# Mutations in a nanobody modelled against a Leucobacter MarR-type protein

The starting design was a 117-residue nanobody (VHH) that sat against an HTH marR-type domain-containing protein from Leucobacter, using all three CDRs and part of its framework. All structures and binding outcomes here were computed, not measured.

Target sequence: MSTSIALSVIASQAQQPVDAVLRRHGLNLRKYGALRHISASPGVSFSELARRFDITVQSMHTLVAALITADLLESAIPNPGEAAELSITEAGRSLLAQLATDIAAIDAELFGEAASPEWRALGEAVTRVTMAELYSSRD

Starting binder sequence: QVQLVESGGGLVQAGGSLRLSCAASGINIRGATMAWYRQDPGKQRALVARILTGGRTKYDDSVKGRFTISRDNAKNTVHLQMNSLKPEDTAVYYCNADLPLDFAYYWGQGTQVTVSS

Modelled complex:
């Protein structure tokens, strides 16, 4: 059995409850990721978001239009001739706060004290690998 | 805390070369997509060059063949080699880091590049 293939299967299983929570709010992982990124980086352009999520600019415009219609994002042109800038609304911030709570509860169920020893160990290993790969030891 | 510090900017004649450096702390650039952006007055920052975690590079069409982005994971630095410089390359250049889990761009302070004709 390939560890890389097995990891993909296990990751998909862990993602299912997150997908379900997102779906209840009219979201998917891509919309959630876009909302998170805009919240953290106000004024990010459509071109940057499309590159970040590896989709076409037209697909990103469609995605953002849906989020604006849902009152989770707003768009403004800061100066004439410039590209539109995106920012999160108060409703968007409130939704992200609720989702953070929901996802934390999922993580506690899957990887917390009540989880099997194997799933707890997996959660600890994911944290260690993530810190090693993404952050300097000075943190 | 994450910090990106650019250096290597300055004044150079058209046709010349400059090497920009970006020293990172508080992140491991091995796990980040690193990039150089430029900013003209009154405009949004524009991508110049990007290097992905796997090492694949992407360039704006206007700089292909003249600029090379690279990184040194051991020194936690990213570089932009700028050759055959033109007056239109004059701008403030920013180092950028994008970590998947932070959902945020990290930016340096910028370094001025001025190419005289």

Residues are numbered sequentially along each chain, not by an antibody scheme. CDR1 met the target's C-terminal stretch at Glu133 and Leu134. CDR3 extended from target Leu134 and Tyr135 to helical residues including Gly33, Arg36, His37, Glu48 and Arg52, while CDR2 and the framework faced target Glu48 and Arg51. Each variant was made from the best design so far, called the baseline, and compared with it. All mutations were in the binder.

1. Ile27 in CDR1, which grazed target Leu134, Tyr135 and Ser136, was changed to Thr. The mutation was predicted to be detrimental to binding, and the baseline was kept. The variant could not be placed with confidence. A smaller, more polar side chain may have supported the loop less well beside this largely hydrophobic patch.

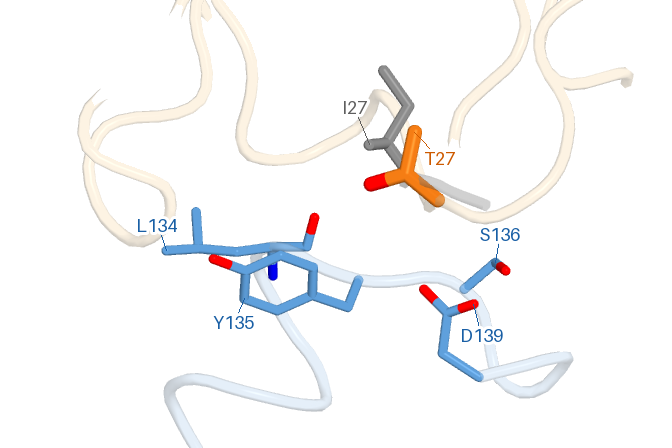
Ile27 to Thr, overlaid on the baseline pose near target Leu134, Tyr135, Ser136 and Asp139, with the old side chain gray, the new one orange and target residues blue. Throughout, dashed lines are the polar contacts of just the one model drawn; the discussion ignores those that don't recur across predictions.

2. Tyr105 in CDR3 was changed to Trp. The tyrosine had packed against target His37 and Glu48 and formed hydrogen bonds with Ser41 and Glu48. Predicted affinity showed no real departure from the baseline, which was retained. Trp105 rested on target Val44, Glu48 and Arg52 without those hydrogen bonds, and binder Pro100 lost its backbone bond to Arg52. Packing by the larger ring may have offset the lost polar contacts.

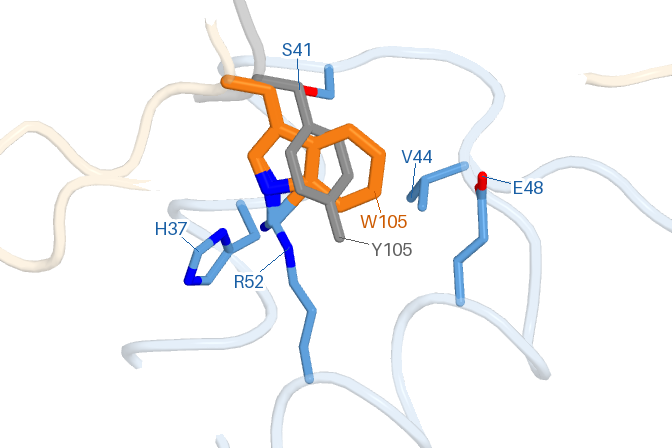
Tyr105 to Trp, with target His37, Ser41, Val44, Glu48 and Arg52.

3. Ile27, at the edge of target Leu134, Tyr135 and Ser136, was next changed to Gln. This made the binder inferior to the baseline in predicted binding, and it was dropped. No reliable pose emerged. Since Gln is longer than Thr and also fared poorly, polarity seemed a likelier cause than size alone.

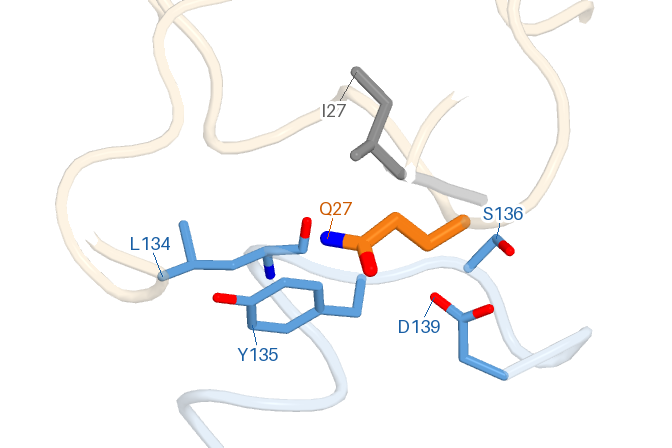
Ile27 to Gln, overlaid on the baseline pose near target Leu134, Tyr135, Ser136 and Asp139.

4. Ile27 to Phe was combined with Asn28 to Phe. Ile27 had made only marginal contact, and Asn28 had shared a backbone hydrogen bond with target Leu134. Of the two designs, the variant was the better predicted binder, and it became the baseline. Phe28 kept that bond and lay along the target from Ala132 to Ser136, while the Phe27 backbone bonded to Ser136. Binder Pro100 lost its bond to Arg52, and Leu101 its packing on Leu134. Broader nonpolar coverage of the C-terminal stretch probably outweighed these losses, although neither mutation could be credited alone.

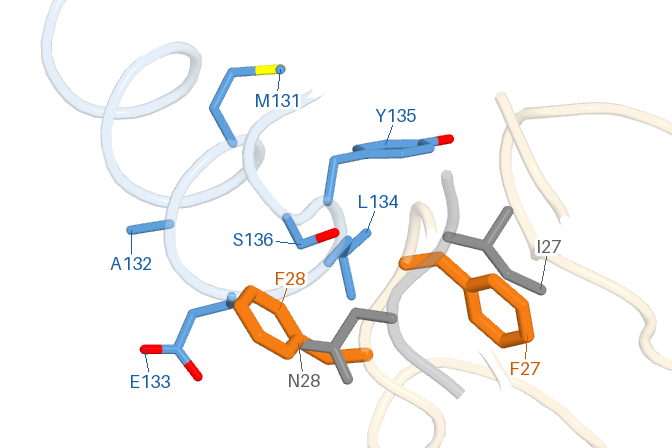
Ile27 to Phe and Asn28 to Phe, with target Met131 through Ser136.

5. Ala104 in CDR3, which only brushed target His37, Ala40 and Ser41, was changed to Lys. The mutation was predicted to benefit binding and was carried forward. Lys104 packed against target Ala40, and the bond from binder Pro100 to Arg52 returned. No salt bridge appeared, so the lysine may have helped by laying its hydrocarbon stem on the helix while its charged tip stayed in water.

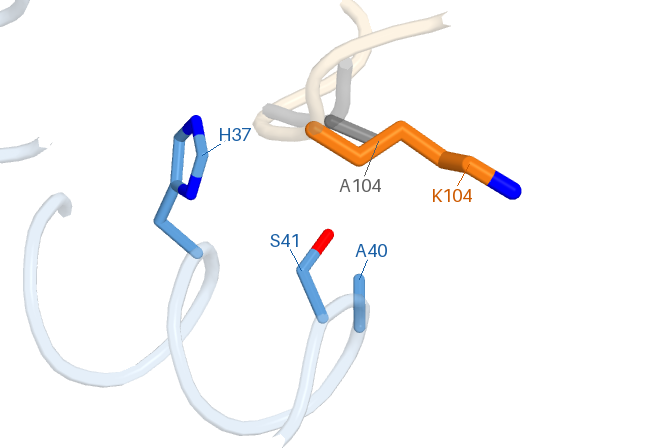
Ala104 to Lys, with target His37, Ala40 and Ser41.

6. Phe28 to Asp was combined with Asp98 to Glu in CDR3. Phe28 had covered target Leu134, Tyr135 and Ser136, and Asp98 had formed a salt bridge with Arg52. Predicted affinity declined sharply, and the baseline stood. The complex had no dependable arrangement. Replacing the ring with a charge could have undone the packing, and the longer acid could have misaligned the salt bridge, but these effects were not separated.

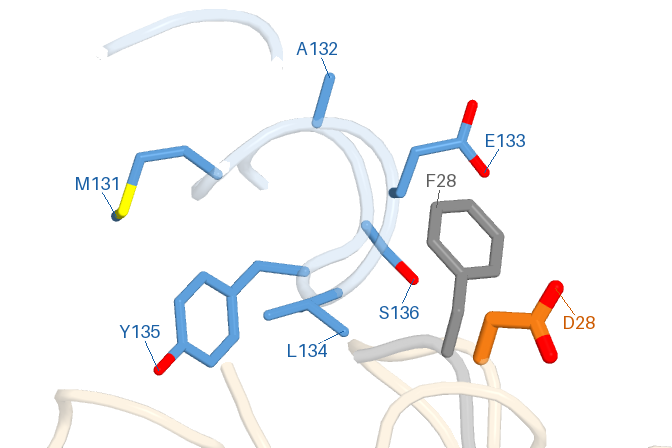
Phe28 to Asp, with target Met131 through Ser136.

7. Phe28 to Trp was combined with Asp102 to Phe in CDR3. Both old residues had packed on target Tyr135, with Phe28 also contacting Leu134 and Ser136, and Asp102 hydrogen bonding to the tyrosine. The pair made the binder far inferior in predicted binding and was discarded. No confident placement was found. Crowding around Tyr135 or the loss of that hydrogen bond could have been responsible.

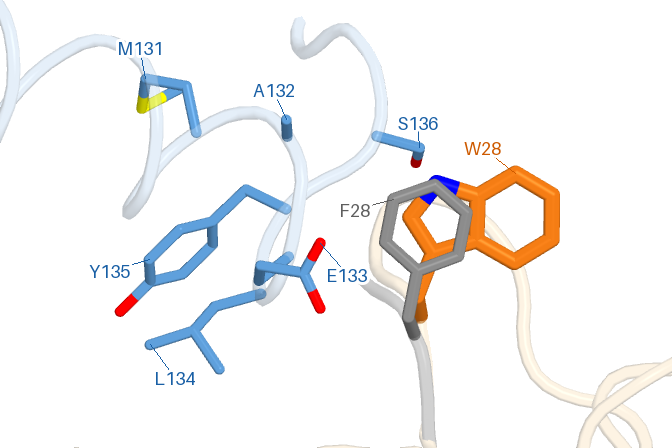
Phe28 to Trp, overlaid on the baseline pose beside target Met131 through Ser136.

8. Pro100 in CDR3, whose backbone accepted a hydrogen bond from target Arg52, was changed to Ala. Of the two designs, the baseline was by far the better predicted binder and was kept. The variant's pose was uncertain. Alanine offers the same backbone carbonyl, so proline's contribution was probably to hold the loop in shape.

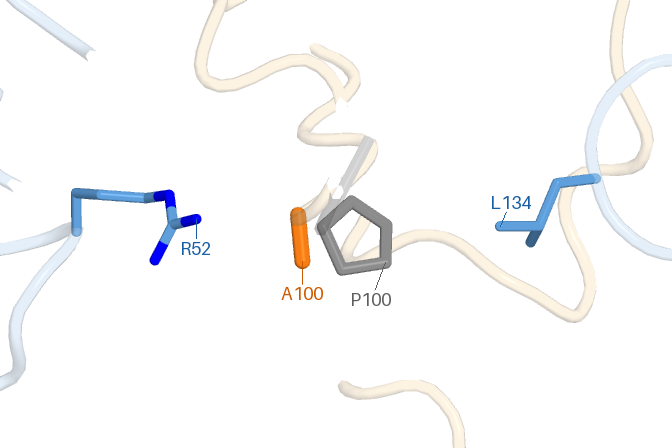
Pro100 to Ala, with target Arg52 and Leu134.

9. Phe27, whose backbone bonded to target Ser136, was changed to Tyr. The mutation was detrimental to predicted binding and was not adopted. Tyr27 packed on target Leu134 and Tyr135, but the Ser136 bond disappeared. Binder Arg30 also lost a bond to the Ala132 backbone, and Leu99 and Asp102 no longer packed on Tyr135. Accommodating the hydroxyl apparently disturbed neighbouring contacts, consistent with the poor showing of other polar residues here.

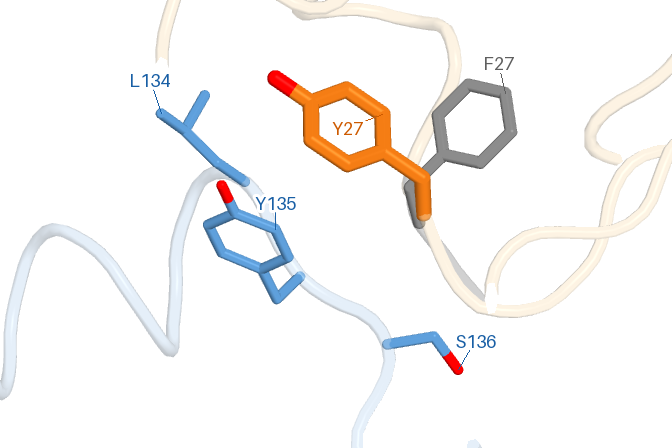
Phe27 to Tyr, with target Leu134, Tyr135 and Ser136.

10. Leu99 to Ala was combined with Tyr105 to Glu, both in CDR3. Leu99 had rested on target Tyr135, while Tyr105 had packed on His37 and Glu48 and bonded to the Glu48 backbone. Predicted affinity fell far below that of the baseline, which was retained. No trustworthy pose was obtained. The pair removed bulky side chains from two patches and would have put an acid near target Glu48, so either mutation could have contributed.

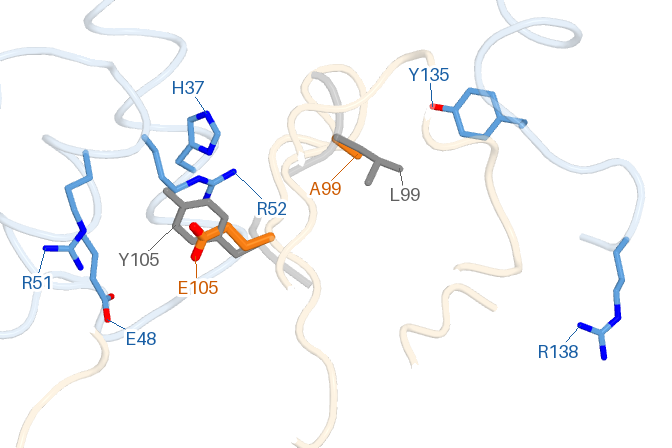
Leu99 to Ala and Tyr105 to Glu, with target His37, Glu48, Arg51, Arg52, Tyr135 and Arg138.

11. Arg50 to Tyr in CDR2 was combined with Pro100 to Asp. Arg50 had lain against the like-charged target Arg51, and the Pro100 backbone had bonded to Arg52. The variant was far inferior in predicted binding and was set aside. Tyr50 still packed on Arg51, but Asp100 scarcely reached Arg52 and the pose shifted. Binder Phe27, Phe28 and Gln44 gained contacts, while Phe28 lost its packing on target Leu134, Asp98 on Arg52 and Phe103 on Gly33. Given variant 8, removing the proline was a plausible cause, and the effect of Tyr50 remained unknown.

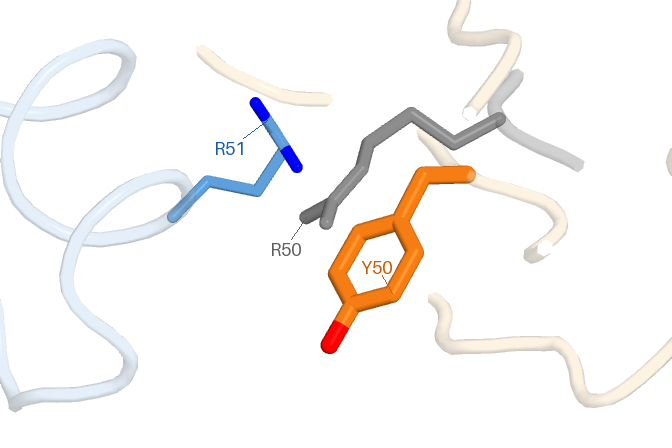
Arg50 to Tyr, with target Arg51.

12. Phe27 to Ile was combined with Asp98 to Gln. The Phe27 backbone had bonded to target Ser136, and Asp98 had paired with Arg52. Of the two designs, the baseline was much the better predicted binder and stayed in place. The variant could not be positioned reliably. Neutral Gln cannot form the salt bridge, which may explain the decline, though the return to Ile27 could also have mattered.

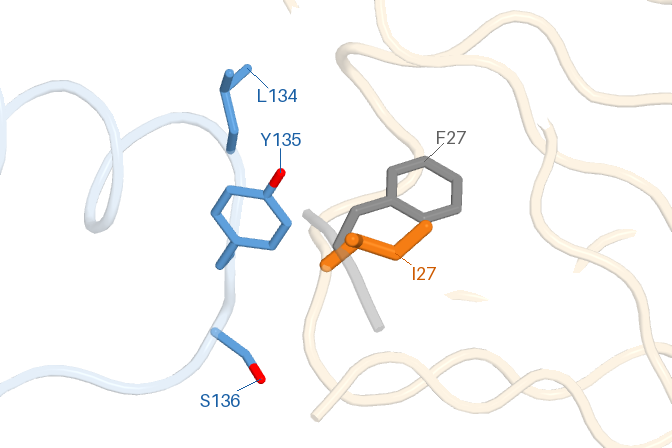
Phe27 to Ile, with target Leu134, Tyr135 and Ser136.

13. Asp102, which packed on and hydrogen bonded to target Tyr135, was changed to Phe alone. The mutation was predicted to be strongly detrimental to binding and was rejected. No convincing pose resulted, suggesting that a bulky ring could not replace this small hydrogen-bonding group. Asp102 to Phe was thus sufficient for a decline like that of variant 7, leaving the effect of Trp28 unresolved.

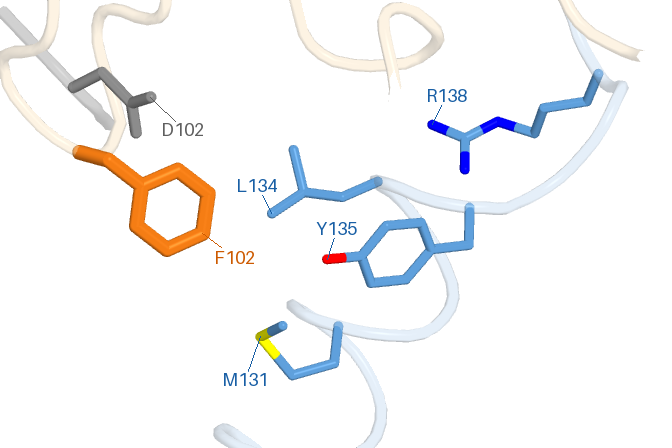
Asp102 to Phe, with target Met131, Leu134, Tyr135 and Arg138.

14. Lys104, which lay against target Ala40, was changed to Leu. Predicted affinity dropped steeply, and the baseline was unchanged. The binder's placement was again uncertain. Because Lys outperformed both Ala and Leu, the site may suit a long, flexible chain with a charged end, although the contacts did not settle the reason.

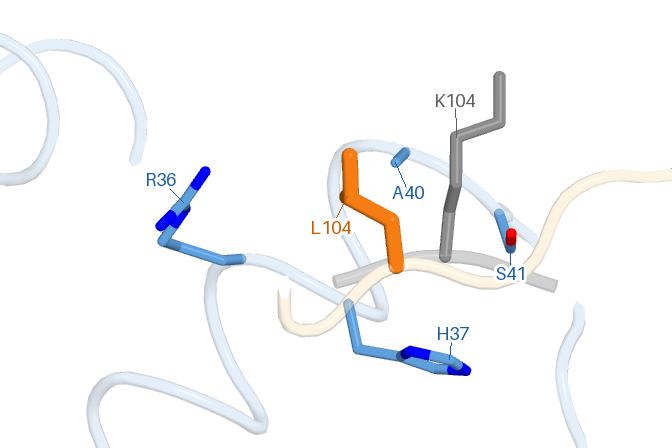
Lys104 to Leu, with target Arg36, His37, Ala40 and Ser41.

15. Arg50, which packed against target Arg51 despite their shared positive charge, was changed to Glu. This made the binder superior in predicted binding, and the variant became the baseline. Glu50 formed a salt bridge with Arg51. Binder Asn96 gained a hydrogen bond to the same arginine, Tyr105 packed against it, and Phe103 reached target Tyr32. Turning repulsion into attraction probably let the surrounding residues settle more closely.

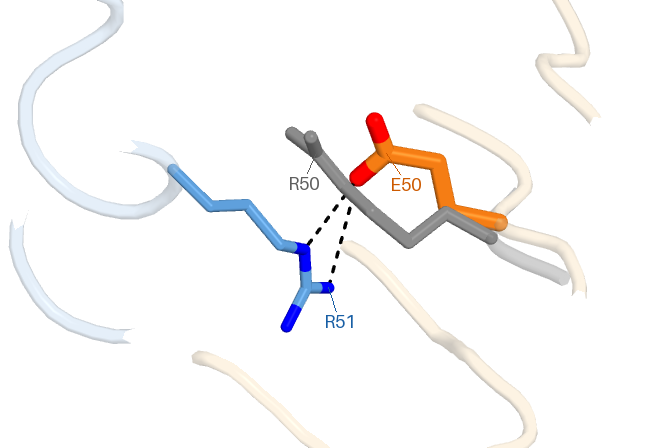
Arg50 to Glu, with target Arg51.

16. Phe27 to Tyr was combined with Arg30 to Phe in CDR1. Phe27 now packed on target Tyr135, while Arg30 formed a salt bridge with Glu133 and bonded to the Ala132 backbone. Of the two designs, the baseline was clearly the better predicted binder, by a wide margin, and was kept. The variant had no well-defined pose. Tyr27 had already been unfavorable alone, and losing the arginine's polar contacts may have added to the cost.

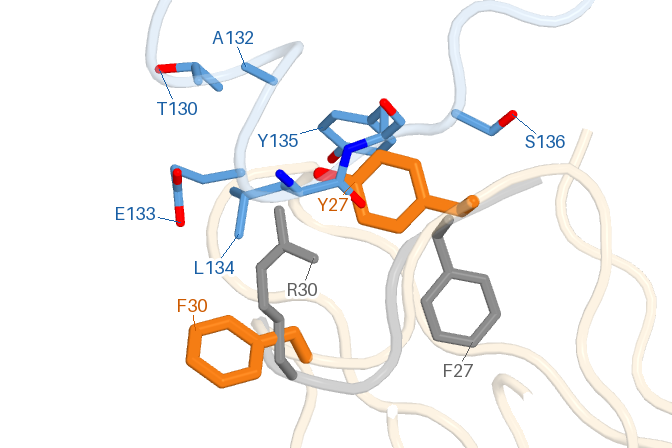
Phe27 to Tyr and Arg30 to Phe, overlaid on the baseline pose near target Thr130 and Ala132 through Ser136.

The best design overall was variant 15, carrying Ile27 to Phe, Asn28 to Phe, Arg50 to Glu and Ala104 to Lys. Its predicted binding was far better than that of the starting design, and its interface was modelled with confidence.

Final binder sequence: QVQLVESGGGLVQAGGSLRLSCAASGFFIRGATMAWYRQDPGKQRALVAEILTGGRTKYDDSVKGRFTISRDNAKNTVHLQMNSLKPEDTAVYYCNADLPLDFKYYWGQGTQVTVSS

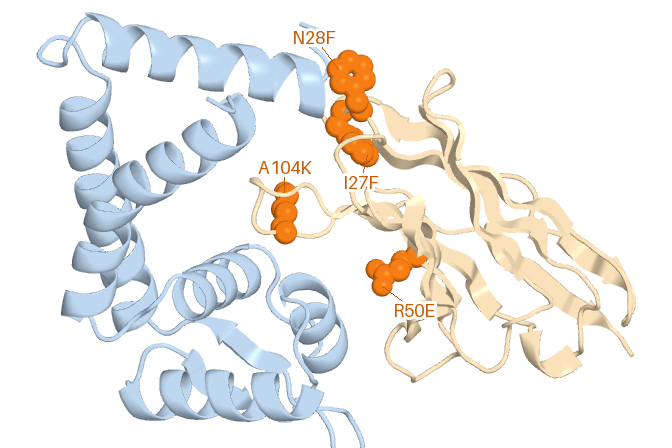
The final complex, with the target pale blue, the binder pale orange and side chains that differ from the start as orange spheres.

Along the target's C-terminal stretch, the predictions favored nonpolar rings at binder positions 27 and 28, supported by Arg30 opposite Glu133 and by Leu99 and a small hydrogen-bonding Asp102 against Tyr135. At the target's basic pair, they favored acids, with Glu50 opposite Arg51 and Asp98 opposite Arg52. The rest of CDR3 was best served by a rigid Pro100, a long, charged Lys104 against Ala40, and an aromatic residue at 105, where Tyr and Trp performed alike. Binder Phe103 covered target Tyr32, Gly33 and Arg36 but was never varied, and the evidence for positions 28, 30, 98 and 99 came only from paired mutations. The predictions argued against polar side chains at 27, a positive charge facing target Arg51, replacement of Pro100, and hydrophobic substitutes such as Phe at 102 or Leu at 104.